# Designing a minibinder against a GIY-YIG nuclease family protein

The target was a GIY-YIG nuclease family protein from Halobacteria.

Target sequence: MSLEWSEPYRLAERLDADPPDTGVYRIWYEEQDSTLAYIGESSNIPSRLYNHEQTFGEQGLFAYAERGDLDASHKRQEIETDLIGAYYIETKQAPLAQFGHTDRVPP

Starting binder: QPHRYRRRIDGLIIKYQEGLPESIAEAQLKKGAKFIDKISEDTLKKIYKRVMEKIYEIETPDELWDAIKEEYKKVNQ

Co-folded model of the target and the binder:
Amino acid sequence: MSLEWSEPYRLAERLDADPPDTGVYRIWYEEQDSTLAYIGESSNIPSRLYNHEQTFGEQGLFAYAERGDLDASHKRQEIETDLIGAYYIETKQAPLAQFGHTDRVPP
Amino acid sequence: QPHRYRRRIDGLIIKYQEGLPESIAEAQLKKGAKFIDKISEDTLKKIYKRVMEKIYEIETPDELWDAIKEEYKKVNQ
């Protein structure tokens, strides 16, 4: 099952993007587009993106992949963790803000 | 996909560490890697599948590591 990623959108413009309720998403800073800041899953992506705008600000970009076919959270979590693990193995780092308190994310 | 289950286990650990400060989470990852690096991919597959069967019961990073170690012992008996 491959993921169909959306175009990038600014977190500040998330309402125009009209993201789906259910799926996976990734966040990065505009000037660091080769480096992910966060990977997540949700059954309420709009609510999660609202909170993430508070964290990442105007520089934050996101893309989503809809998975409304996955009604169980553990199935979405498997995709989420596969994405996180793939990123970690490739880059030797977790996404910049994946942990709760980080020294790597600019203020 | 030669490291599929190593990748999945690393991602699962990182997901459960989201509430931790980065320095603590990175130290735990490095310490855990010493254990996981010695385990074959086939054994990691068995561990991963067994942990995922009970994933709804796991809430904290310590509980996740305990589950990984427990399933490792069962597979190696």

All structures and outcomes here were computed rather than measured, with each effect read from a comparison of predicted interfaces.

## 1. I14Q

The predicted effect of I14Q, in the binder's first helix, was strongly negative. Isoleucine had nestled among target residues I84, Y88, A94 and F99, whereas the glutamine variant had no reliable placement on the target. A polar amide probably suited this hydrophobic patch poorly. The starting sequence remained the working design.

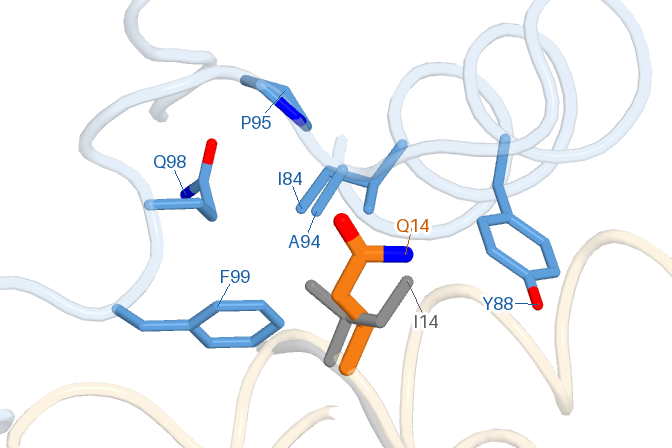
I14Q near target I84, Y88, A94 and F99, with the old side chain gray, the new one orange and target residues blue. Dashes in these pictures mark polar contacts in a single prediction; a bond that most other predictions lack is treated as absent in the text.

## 2. L29W

L29W, in the second helix, ranked far lower and was discarded. Both side chains lay against target Y88. Elsewhere, binder Y48 gained a hydrogen bond to target T81, but binder K15 lost contact with T81 and binder E18 lost its backbone hydrogen bond to target G100. The bulky indole may have shifted the binder's seating.

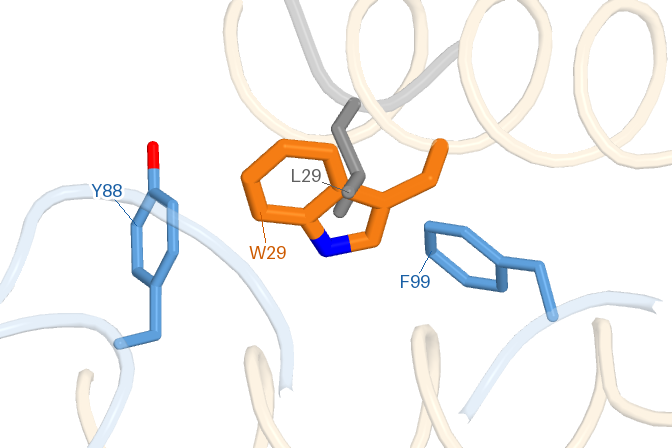
L29W beside target Y88 and F99.

## 3. E18L

In the first helix, E18L was predicted to diminish binding sharply. Glutamate had hydrogen-bonded to target Y38 and Q98 and, through its backbone, to G100. Leucine only brushed this region, and binder D10, I14 and K15 each lost a contact. Losing the polar bonds apparently outweighed any relief from the nearby negative charge of target E80, and E18 stayed.

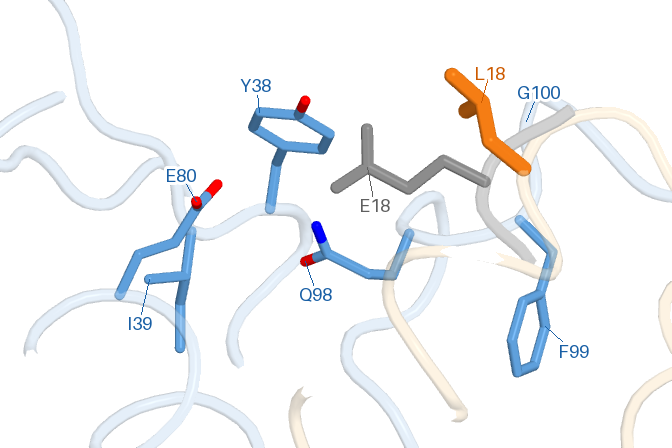
E18L among target Y38, E80, Q98, F99 and G100.

## 4. E26D

E26D underperformed in silico and was dropped. This second-helix position merely grazed target F99 with either acid, so its own contacts explained little. The backbone hydrogen bond between binder E18 and target G100 disappeared, suggesting an indirect effect of the shorter side chain.

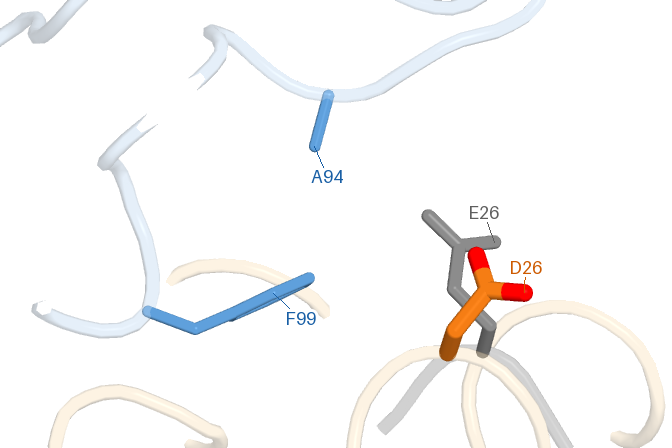
E26D near target A94 and F99.

## 5. R8L

R8L was predicted to boost binding and became the working design. This first-helix arginine had formed a salt bridge with target D82, while leucine rested against both T81 and D82. Binder R4 gained a salt bridge to target E78, and binder R6 and I14 reached target I89 and Q98, respectively. Binder E18 lost its bond to target Y38 and its packing with Q98, but also left the like charge of E80. A snug nonpolar contact seemed more useful here than an exposed ion pair.

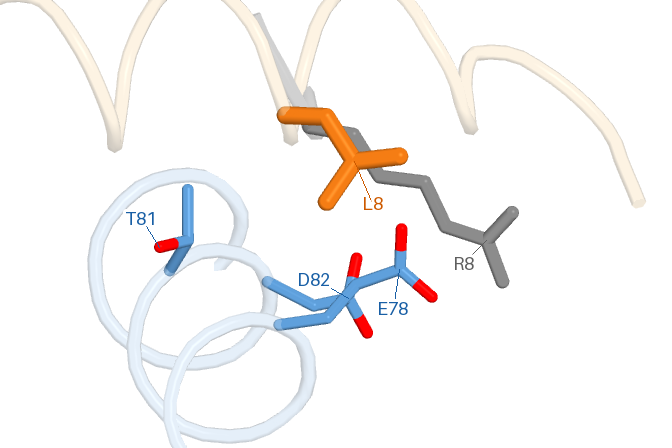
R8L next to target E78, T81 and D82.

## 6. K49H

The third-helix mutation K49H ranked far below the working design and was rejected. Lysine had made no consistent contact with the target, yet the histidine variant could not be placed with confidence. The contacts did not explain this, though an effect on the binder's own fold was possible.

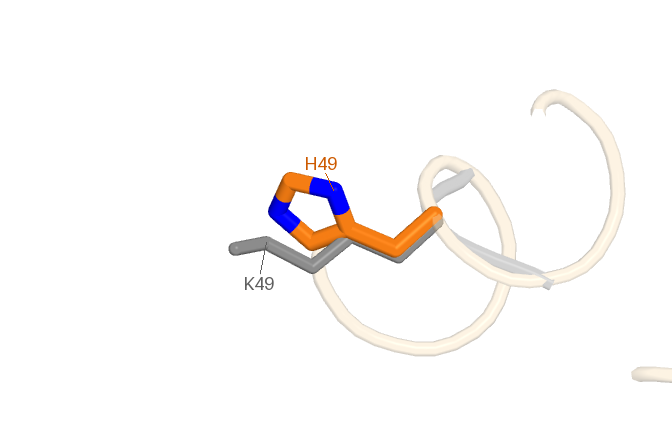
K49H overlaid on the working design's pose, with no target residue close enough to draw.

## 7. E22P

E22P outperformed the working design in silico and was carried forward. Glutamate, early in the second helix, had leaned on target R104 and formed a salt bridge with it. Proline gave this up and only skimmed target F99, so the contacts did not account for the gain. Proline often fits well near the start of a helix and may have steadied the backbone.

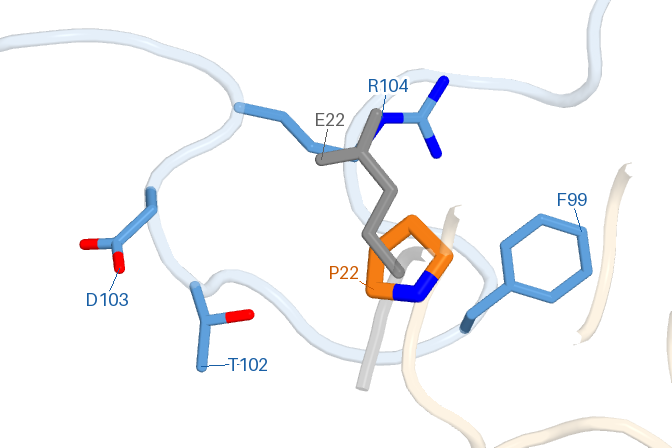
E22P near target F99 and R104.

## 8. E26A

E26A was expected to hurt considerably, so the glutamate was kept. Alanine, like glutamate, had only marginal contact with target F99. Binder A33 gained contact with target Y88, while binder K15 lost a hydrogen bond to the backbone of target Q77. Both shorter replacements at position 26 had now fared poorly, hinting that length mattered, although the direct contacts did not show why.

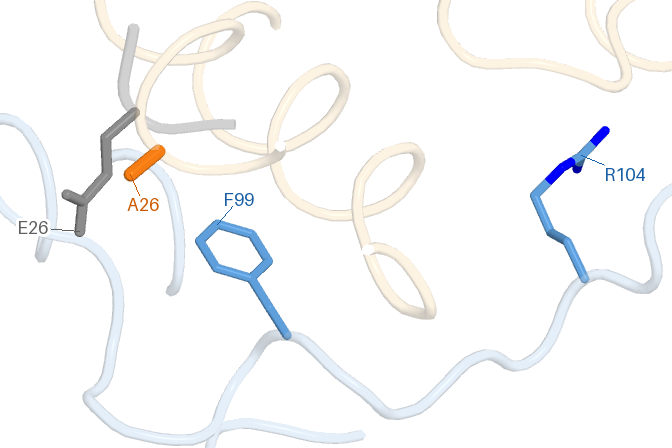
E26A near target F99 and R104.

## 9. L8H + E18R + P22A

Together, L8H + E18R + P22A had a negative predicted effect, and none was retained. Histidine kept leucine's contact with target D82 but not with T81. Arginine hydrogen-bonded to target Y38, where glutamate had by then only grazed Q98 and F99, and alanine, like proline, made little contact. Binder R4 and Y48 lost their bonds to target E78, as did binder K15 to target Q77. No single mutation could be blamed.

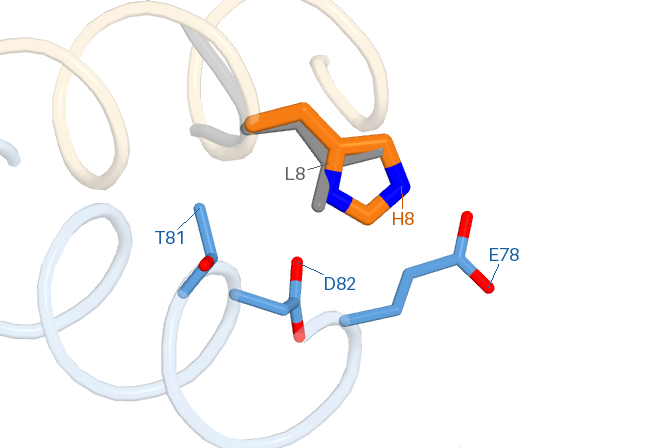
L8H beside target E78, T81 and D82.

## 10. K15T

K15T, in the first helix, ranked lower and was set aside. Lysine had lain along target E80, T81 and I84, forming a salt bridge with E80 and hydrogen bonds to T81 and the Q77 backbone. Threonine retained only a faint touch on I84. Being short and uncharged, it presumably could replace neither the reach nor the charge.

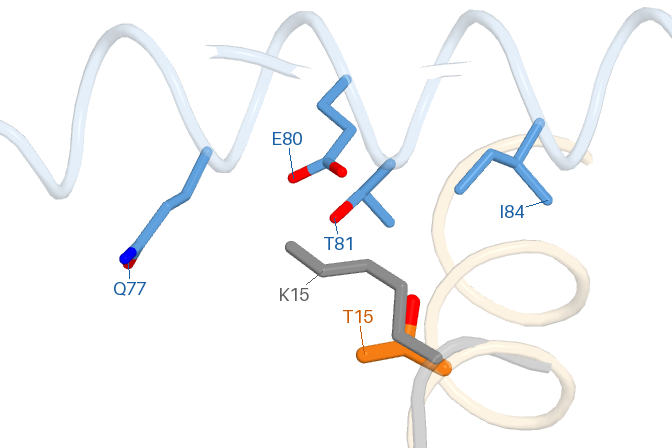
K15T among target Q77, E80, T81 and I84.

## 11. L29M

The L29M variant underperformed in silico, leaving leucine in place. In the working design, leucine contacted both target Y88 and F99, but methionine met only Y88, and binder K15 lost its bond to the target Q77 backbone. Taken with the tryptophan result, this suggested that leucine's compact, branched shape mattered beyond simple hydrophobicity.

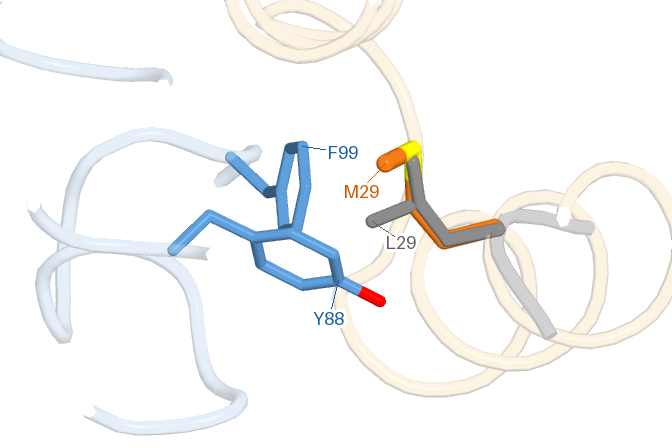
L29M beside target Y88 and F99.

## 12. L12K + K15Q + P22A

L12K + K15Q + P22A was predicted to diminish binding greatly and was abandoned. No dependable pose emerged. Binder L12, in the first helix, and P22 had only brushed target T81 and F99, respectively, whereas K15 had supplied the salt bridge to target E80. Losing that charge was a plausible contributor, but this variant could not separate the three mutations.

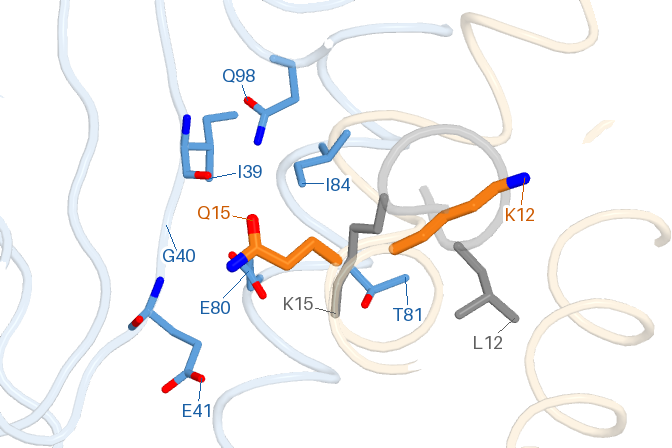
K15Q and L12K overlaid on the working design's pose, near target E80, T81 and I84.

## 13. D10W

D10W left the ranking essentially unchanged and was not adopted. This first-helix aspartate had rested against target Y88, and tryptophan touched both Y88 and I89. The site accommodated a large ring, but wider contact brought no clear predicted benefit.

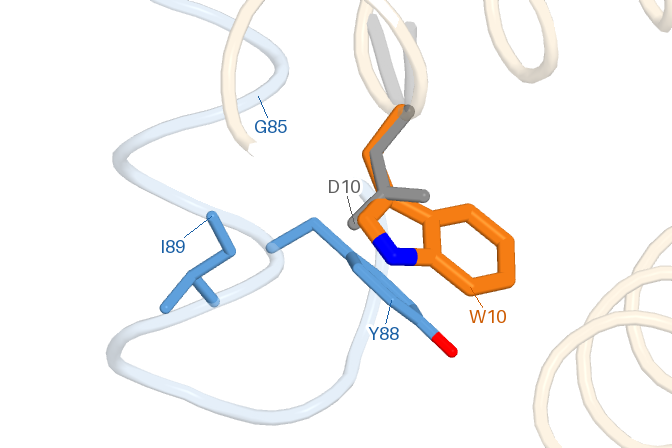
D10W near target G85, Y88 and I89.

## 14. Q1S + D10F + Q17L

Q1S + D10F + Q17L ranked higher and became the working design. The binder's terminal residue had no lasting target contact in either form. In the first helix, F10 and L17 kept their predecessors' partners, target Y88 and F99, now offering nonpolar surfaces to those aromatic rings. Binder E18 gained a hydrogen bond and packing with target Q98, and binder P22 settled against target F99. Meanwhile, binder I14 lost target Q98, and binder K15 lost its hydrogen bonds to target Q77 and T81. Better hydrophobic matching was a reasonable explanation, but the credit belonged to the set.

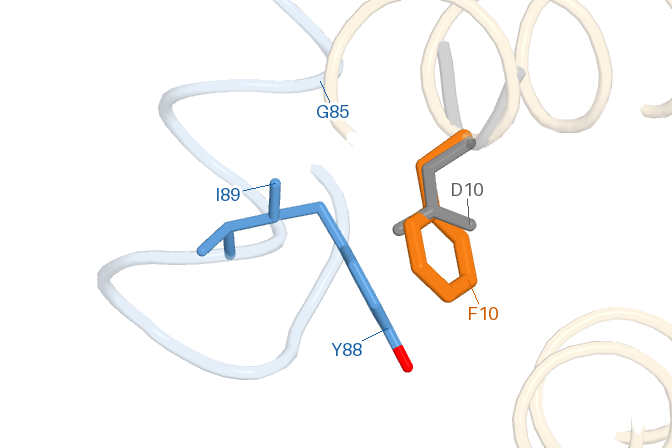
D10F near target G85, Y88 and I89.

## 15. L20F

The predicted effect of L20F was neutral, and leucine stayed. From the loop between the first two helices, leucine had only skimmed target F99, and phenylalanine made no persistent contact. This side chain probably contributed little to the interface.

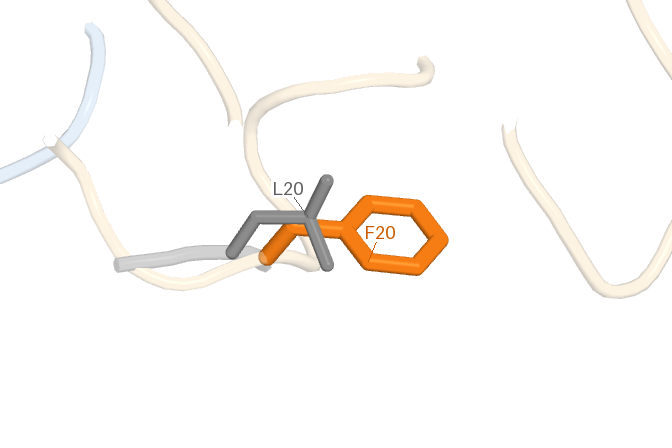
L20F, with no target residue close enough to draw.

## 16. G11L

G11L was expected to hurt severely and was rejected. Glycine, in the first helix, had sat just within reach of target T81, I84 and G85, and with leucine there was no credible pose. Having no side chain likely let the binder helix approach the target helix closely, leaving no room for leucine. Light contact did not mean that a position was free to change.

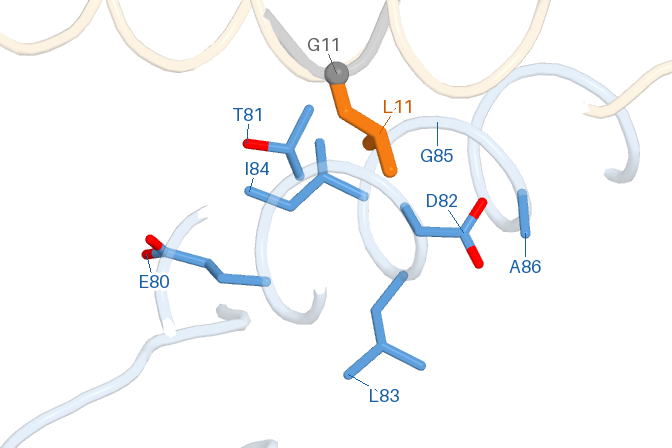
G11L overlaid on the working design's pose, near target T81, I84 and G85.

## 17. R7F + I14F + L17I

The first-helix combination R7F + I14F + L17I underperformed badly in silico and was discarded. Arginine had stretched across target D82, G85, A86 and I89, isoleucine had filled the patch around target I84 and Y88, and leucine had met target F99. The variant had no trustworthy placement. Crowding by phenylalanine at position 14 was one possibility, though it was never tested alone.

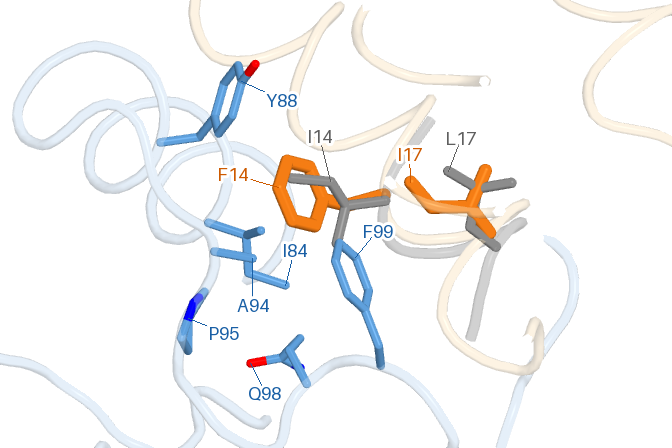
I14F and L17I near target I84, Y88, A94 and F99.

## 18. R7A

R7A was expected neither to help nor to hurt, and arginine was retained. Alanine kept the contacts with target G85 and A86 while giving up I89 and the salt bridge to D82. That ion pair therefore appeared dispensable, so its loss alone was unlikely to explain the previous variant.

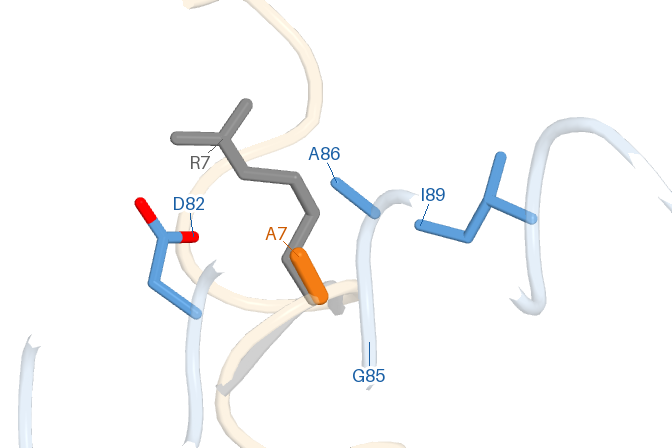
R7A beside target D82, G85, A86 and I89.

## 19. F10Y

F10Y ranked about level with the working design and was not taken up. Tyrosine preserved the contact with target Y88 and added one with I89. As with tryptophan at this position, reaching I89 offered no evident predicted advantage.

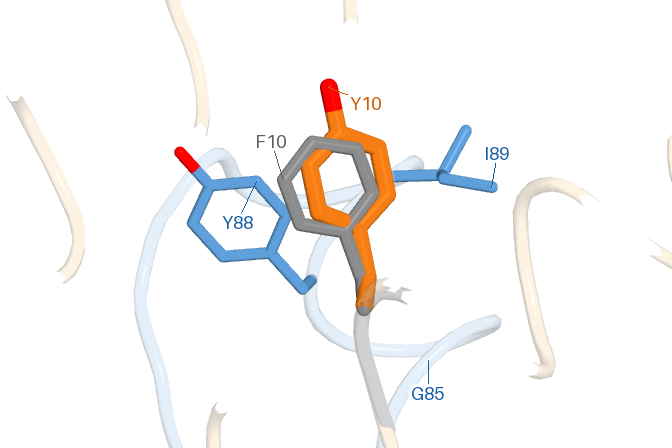
F10Y near target G85, Y88 and I89.

## The final design and what the target favors

The best design overall carried Q1S + R8L + D10F + Q17L + E22P. It ranked far higher than the starting binder, and its interface was predicted with confidence.

Final binder: SPHRYRRLIFGLIIKYLEGLPPSIAEAQLKKGAKFIDKISEDTLKKIYKRVMEKIYEIETPDELWDAIKEEYKKVNQ

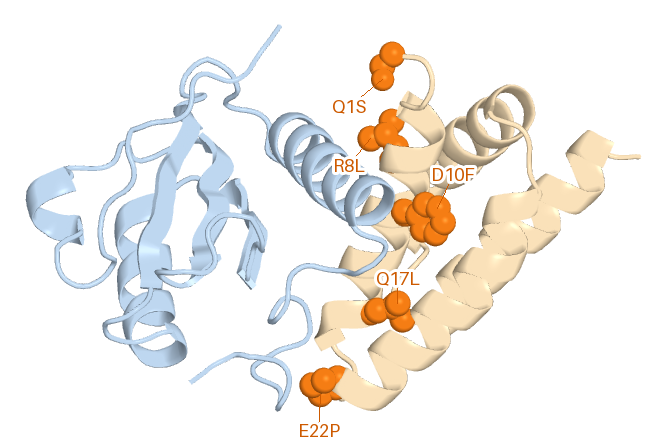
The final complex, with the target pale blue, the binder pale orange and side chains that differ from the start as orange spheres.

The predictions favored a well-fitted hydrophobic center over target I84, Y88, A94 and F99. Binder I14 touched all four, and L29 spanned the two aromatic rings. Both positions appeared to need a branched aliphatic side chain of about that size. Around them, binder F10 met target Y88, with tyrosine serving equally well, while binder L17, P22 and A25 gathered around target F99.

Along the target helix, the predictions favored glycine at binder position 11, leucine at 8 against target T81 and D82, and a long, positive lysine at 15 to pair with target E80. Binder R4 and Y48 bonded to target E78, although neither was mutated. At the other edge, glutamate was preferred to leucine at binder position 18, near target Q98. It also beat shorter residues at 26, where it finally formed a salt bridge with target R104.

The changes to avoid, according to the predictions, were a polar residue at binder position 14, bulk at 11, tryptophan or methionine at 29, shorter side chains at 15 or 26, and histidine at 49. Salt bridges were not equally valuable, since those from binder positions 7, 8 and 22 could each be given up without a predicted penalty.